Interviewer: The target is a bacterial cyclic nucleotide-binding protein: MSLPPNFNILNSNKDTKLFAAGQTIFSAGEVGEEMYYIKSGEVDIILDGKLLITLGAGHIFGEMALIDDKIRYANAIAKTDSEVVAVTEKYFNFLIQEHPYFALNVMRVLADRLRKQTHS

The starting minibinder is: GPLTRPERLAIFAEYSRQADEVEVVFRAFLRRIRRALRAAIAAGSSPRVVRSIRQILRLVRKFRRGQRERRRLYKRRYVLADQ

The two are predicted to dock like this:
Amino acid sequence: MSLPPNFNILNSNKDTKLFAAGQTIFSAGEVGEEMYYIKSGEVDIILDGKLLITLGAGHIFGEMALIDDKIRYANAIAKTDSEVVAVTEKYFNFLIQEHPYFALNVMRVLADRLRKQTHS
Amino acid sequence: GPLTRPERLAIFAEYSRQADEVEVVFRAFLRRIRRALRAAIAAGSSPRVVRSIRQILRLVRKFRRGQRERRRLYKRRYVLADQ
Repeated sequence: MSLPPNFNILNSNKDTKLFAAGQTIFSAGEVGEEMYYIKSGEVDIILDGKLLITLGAGHIFGEMALIDDKIRYANAIAKTDSEVVAVTEKYFNFLIQEHPYFALNVMRVLADRLRKQTHS
Repeated sequence: GPLTRPERLAIFAEYSRQADEVEVVFRAFLRRIRRALRAAIAAGSSPRVVRSIRQILRLVRKFRRGQRERRRLYKRRYVLADQ
């Protein structure tokens, strides 16, 4: 794909978490209260036992739990040692509203996900 | 010191300019998502695929509503505060 969307505003956030390769970040069926931004490493998104996508640094995941039902629909597993920023729903919504161009970056991510859903 | 009226109007104008650009993208992307949803249903795509597209649709609608509400707030705060 092209260059990753620009989420550099999230790099200043000090609320980081470390996951070792193979470690589960979240599981399908869990209540999710945060989304994540990848500062380094790679994360596998697995749905119904099948690899959906591998995401690298600069990408976000887990954003779908920030909709009304808050349910994780996939497993997120660190493929490599990974450092991520946890972003609460409240802070995410603030960024979307306060910074119109942040919403553009998120829509680019959603467009890629839509493309992958319609090409399989 | 406190913002002058010209400074307040400039803040709102810049936010509005950016929000107008984003609104064009919201409309175009929403049309694309709805088309993809209809196509997935017609093709008999799995419930997982259809659900994923519906979730994208809901999220983009939520973003658009939030920006509209923020613009209304900024208009009250920066343009209409003296009235």

All structures and binding effects discussed here are computed predictions, not measurements.

Would K62→H/Q67→F hurt the binder's grip on the target?

Designer: In the binder's second helix, K62 hydrogen-bonds to the backbone of target L66 and forms a salt bridge with E89, while binder Q67 bonds to the backbone of target I96. Yes, the pair is predicted to weaken binding. H62 keeps its backbone bond and F67 rests against target I96 and P100, but the salt bridge and the bond to I96 disappear. Either loss could contribute.

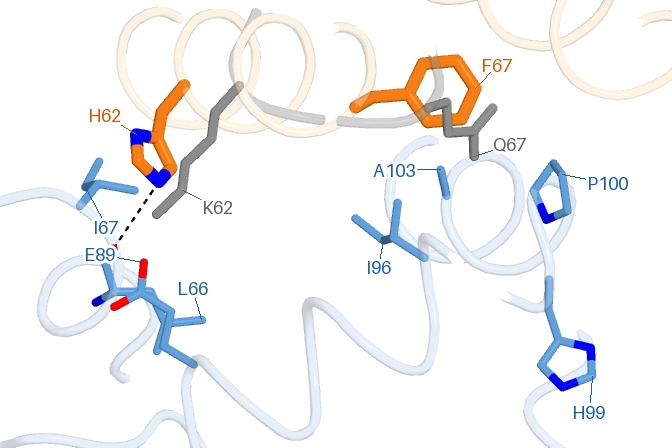
K62→H/Q67→F near target L66, E89, I96 and P100, with old side chains gray, new ones orange and target residues blue. Throughout, dashed lines are the polar contacts of just the one model drawn; the discussion ignores those that don't recur across predictions.

Interviewer: Imagine the starting binder with only R48→Y. How would its affinity compare?

Designer: Binder R48 lies against target L47 and pairs with D48. Predicted affinity is far lower. Tyrosine cannot supply that charge pairing, which may matter, but the variant has no reliable modelled pose to inspect.

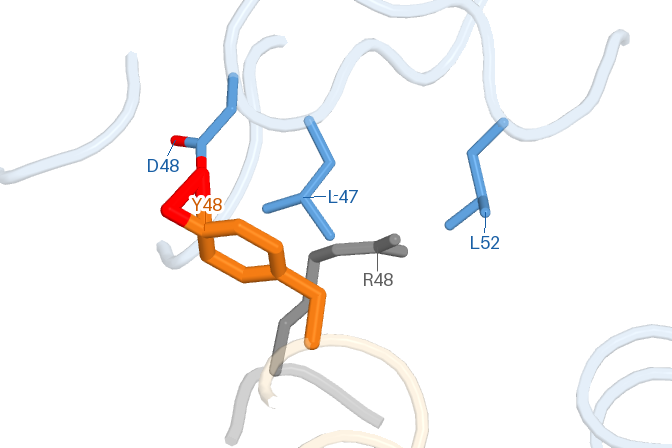
R48→Y beside target L47, D48 and L52.

Interviewer: Would the R70→G variant bind less well than the start?

Designer: Binder R70, late in the second helix, touches and hydrogen-bonds to target Q97. No, it is predicted to bind better, and it becomes the working design. Glycine hardly reaches Q97, but elsewhere binder F26 gains contact with target A103, and binder L59 with target E63. Removing bulk may let the helices settle more comfortably.

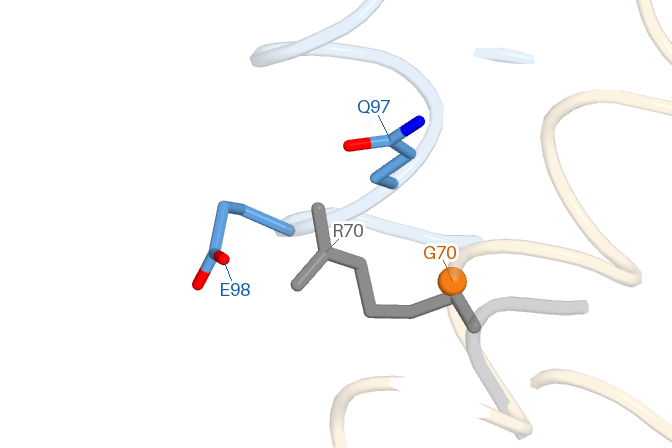
R70→G beside target Q97 and E98.

Interviewer: Would G70→F loosen the working design's hold?

Designer: That glycine only grazes target Q97. Yes, modelled binding weakens. Phenylalanine lies against target Q97 and E98, while binder V22 and F26 lose their respective contacts with target L104 and A103. A large residue here seems to gain local contact at the expense of packing elsewhere.

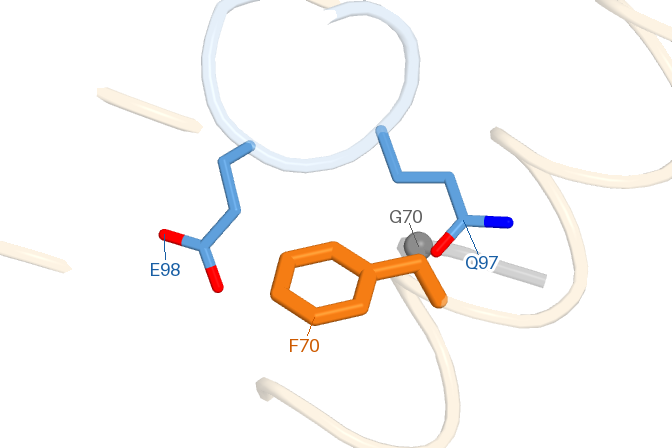
G70→F beside target Q97 and E98.

Interviewer: Suppose the only change is S52→N. How does affinity compare?

Designer: Binder S52, in the second helix, sits against target Q117. Predicted affinity is roughly unchanged, so serine stays. Asparagine adds a hydrogen bond to Q117, which perhaps only repays the cost of giving up bonds to water.

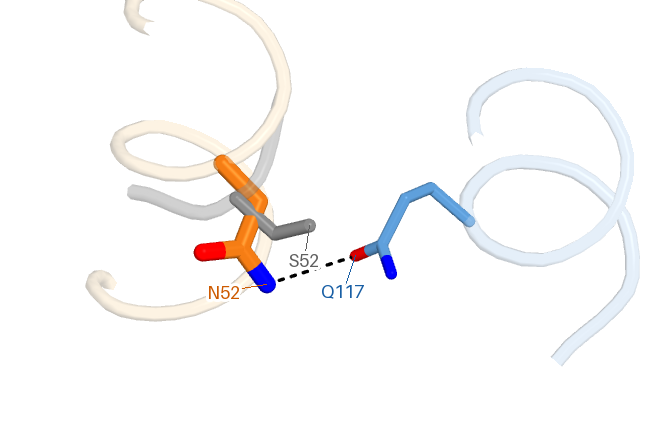
S52→N beside target Q117.

Interviewer: Would the A36→S variant bind less well?

Designer: A36, in the binder's first helix, touches target L114. No, it should bind about as well, and alanine is retained. Serine keeps the same contact, suggesting that either small side chain fits.

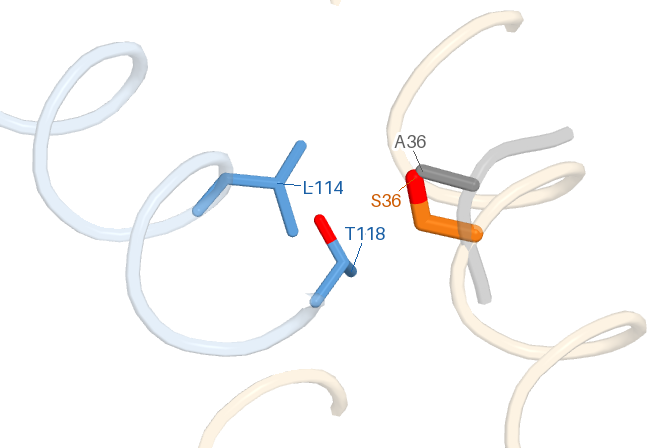
A36→S near target L114 and T118.

Interviewer: Would E21→S hurt the grip?

Designer: Binder E21, also in the first helix, leans on target Y101 and hydrogen-bonds to it. No, binding is expected to hold steady, and the working design stays as it is. Serine loses the bond and most of the contact, so that interaction probably contributes little overall.

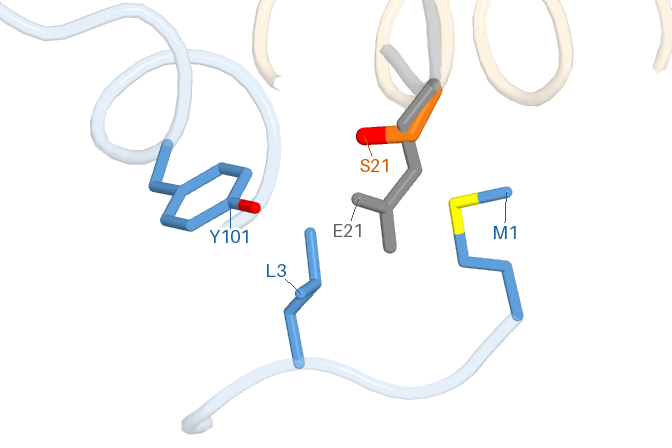
E21→S near target M1, L3 and Y101.

Interviewer: Picture the working design with L59→G/K62→Q. What happens to affinity?

Designer: Binder L59 nestles against target E63, I67 and L110, while binder K62 touches target L66 and I67 and pairs with E89. Computed affinity is far lower. Glycine scarcely meets I67, and glutamine keeps only the bond to the L66 backbone. Lost hydrophobic packing, the missing salt bridge and a more flexible helix are all plausible causes, which this variant cannot separate.

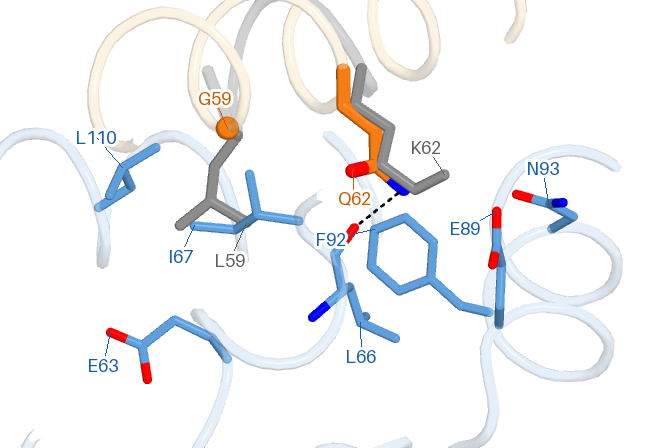
L59→G/K62→Q among target E63, L66, I67, E89 and L110.

Interviewer: Would I53→V bind less well than the working design?

Designer: Binder I53 meets target L114 from the second helix. No, predicted binding is about the same, and isoleucine stays. Valine still reaches L114, so the extra carbon appears dispensable.

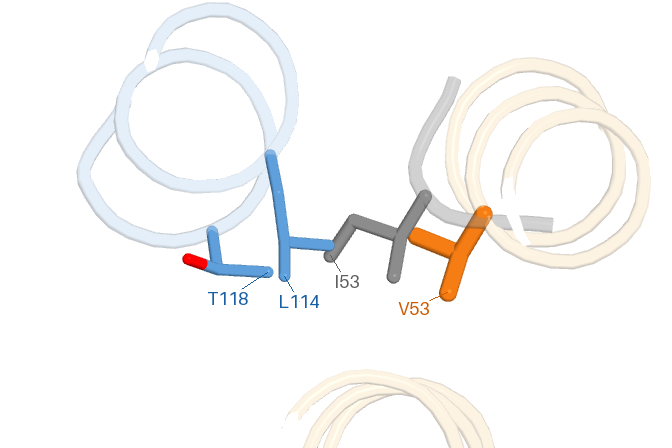
I53→V near target L114 and T118.

Interviewer: Would R17→P/R58→A weaken the hold?

Designer: R17, in the binder's first helix, only brushes target Y101, and R58, in the second, rests on target I67. Yes, binding is predicted to be much weaker. No dependable pose emerges, so contacts cannot explain it. Proline may disrupt the first helix, since it lacks the backbone hydrogen needed for helical bonding, but losing R58 could also matter.

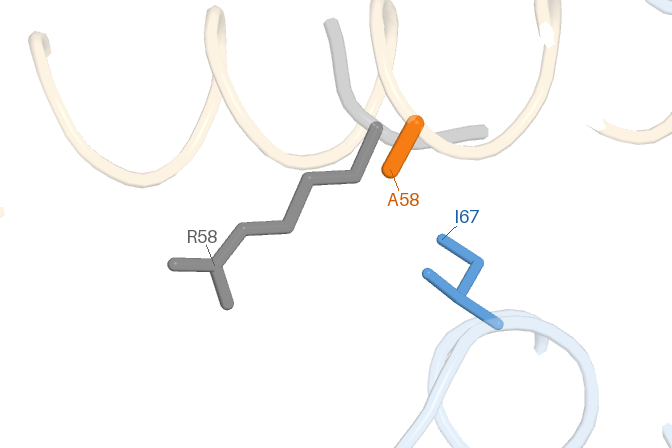
R58→A beside target I67.

Interviewer: Imagine a version differing only by I53→W. How would it compare?

Designer: The isoleucine's partner is again target L114. Modelled affinity is lower. Tryptophan still touches that leucine, but binder A36 loses it, and binder I56 loses target R113. Since valine is tolerated, the likely problem is a large ring crowding its neighbours.

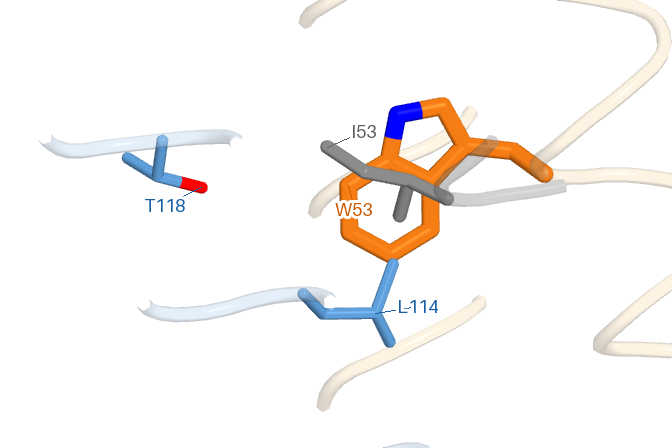
I53→W near target L114 and T118.

Interviewer: Would the G70→H/Y74→H variant bind less well?

Designer: Binder G70 makes little contact, while Y74, a helical turn along, touches and hydrogen-bonds to target E98. Yes, it is predicted to bind less well. H70 meets Q97 and bonds to E98, but H74 has no lasting contact. Binder V22 and F26 lose the same packing as with F70, so bulk at 70 is suspect again, though the missing tyrosine may share the blame.

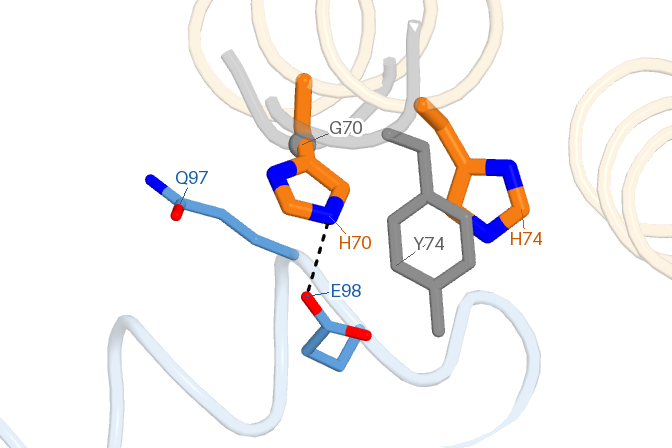
G70→H/Y74→H beside target Q97 and E98.

Interviewer: Would R32→V cost the binder any grip?

Designer: Binder R32 lies against target L114 from the first helix. No, computed binding holds steady, and the mutation is not carried forward. Valine almost loses touch with L114, which suggests that this particular contact is a minor one.

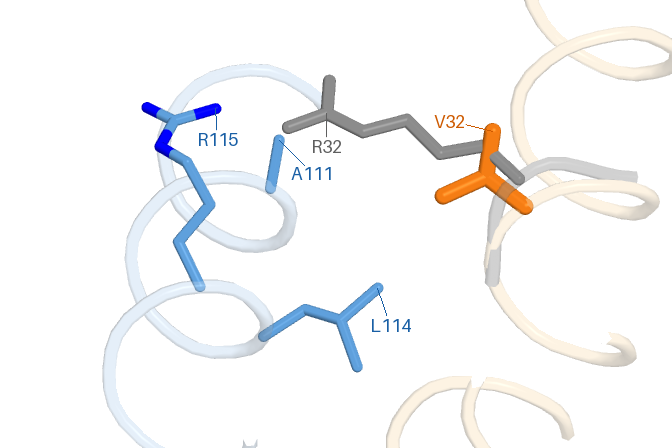
R32→V near target A111, L114 and R115.

Interviewer: Consider the working design with Q55→R/F63→M. How would its affinity compare?

Designer: Both sit in the binder's second helix, where Q55 touches target M64, and F63 contacts target F92, I96, V106 and L110. Predicted affinity is far higher, and this becomes the working design. R55 stretches along target M64, I67 and Y73, hydrogen-bonds to the backbones of D69 and I71, and forms a salt bridge with D69. M63 keeps F92, I96 and V106, exchanging L110 for A103. Arginine seems well matched to that acidic loop, and flexible methionine may fit the hydrophobic patch better, but neither can be credited alone.

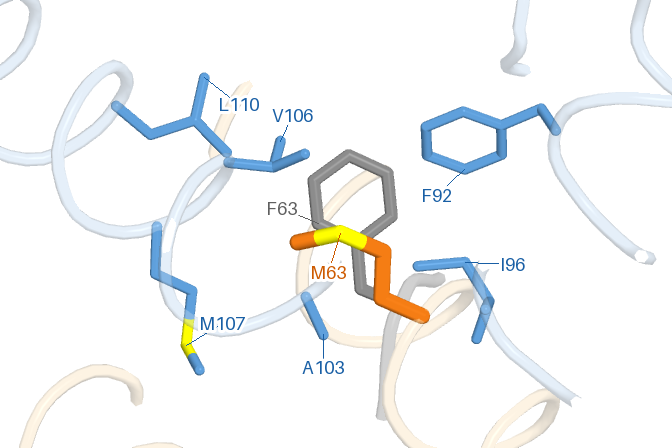
F63→M among target F92, I96, A103, V106 and L110.

Interviewer: Would R55→P/E69→H bind less well than that design?

Designer: Binder R55 holds the target loop around D69, while binder E69 hardly meets target Q97. Yes, the prediction is weaker binding. Proline still touches target M64 and Y73 but loses the hydrogen bonds and salt bridge, and H69 settles against Q97. The lost loop contacts or helix strain from proline are likely causes, although histidine's effect is not isolated.

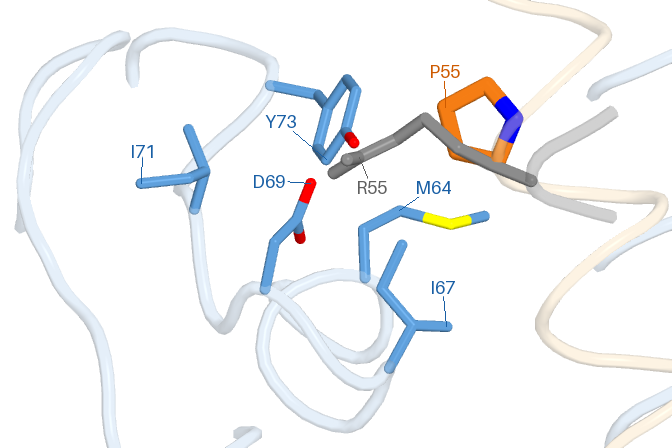
R55→P among target M64, I67, D69, I71 and Y73.

Interviewer: Would G66→E hurt the grip?

Designer: Binder G66, in the second helix, only skims target I96 and Q97. No, binding is expected to stay level, so glycine remains. Glutamate contacts target N93 and I96 and bonds to Q97, while binder K62 loses its bond to target L66, and binder M63 its contact with target A103. The gains and losses may cancel.

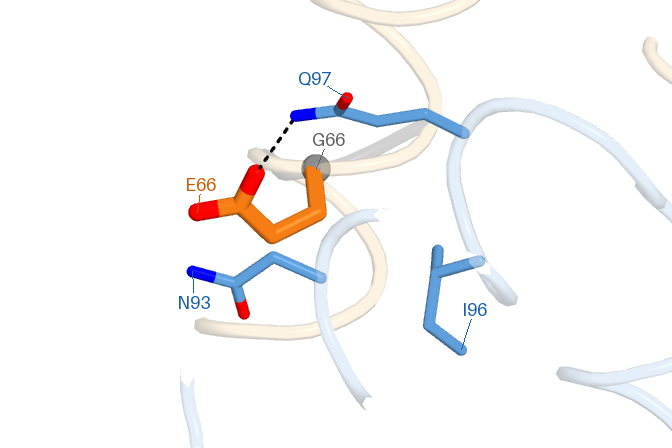
G66→E near target N93, I96 and Q97.

Interviewer: Which design ranks best overall?

Designer: The one carrying Q55→R/F63→M/R70→G, which is predicted to bind far better than the start: GPLTRPERLAIFAEYSRQADEVEVVFRAFLRRIRRALRAAIAAGSSPRVVRSIRRILRLVRKMRRGQREGRRLYKRRYVLADQ

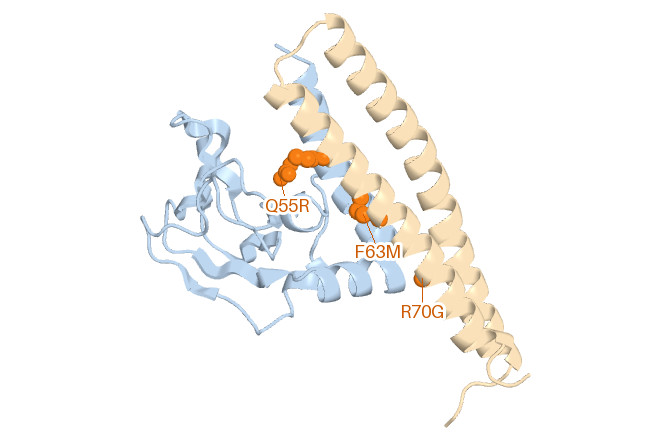
The whole final complex, with the target pale blue, the binder pale orange and side chains that differ from the start as orange spheres.

Interviewer: What does this target want from a binder?

Designer: The predictions favor a hydrophobic face spread over two helices. Binder V22, V25, F26 and F29 cover the target from P100 to A111, although no variant probes them. Binder I56, L59 and M63 meet target M64, I67, F92, I96 and L110, and isoleucine or valine at 53 suits target L114.

Around that face, they favor positive side chains near the target's acidic ones: binder R55 at target D69, in combination with M63, along with binder R58 at target D68 and binder K62 at target E89. They also favor keeping binder Y74 against target E98. The support for these comes from paired mutations, whereas single mutations favor glycine at 70 and arginine over tyrosine at 48, even though R48 shows no steady contact in the final complex.

The predictions argue against bulk at binder position 70, tryptophan at 53 and, less certainly, proline within the helices or stripping L59 and K62 together. Binder positions 21, 32, 36, 52 and 66 tolerate the mutations tried, and an extra hydrogen bond at 52 or 66 brings no predicted gain.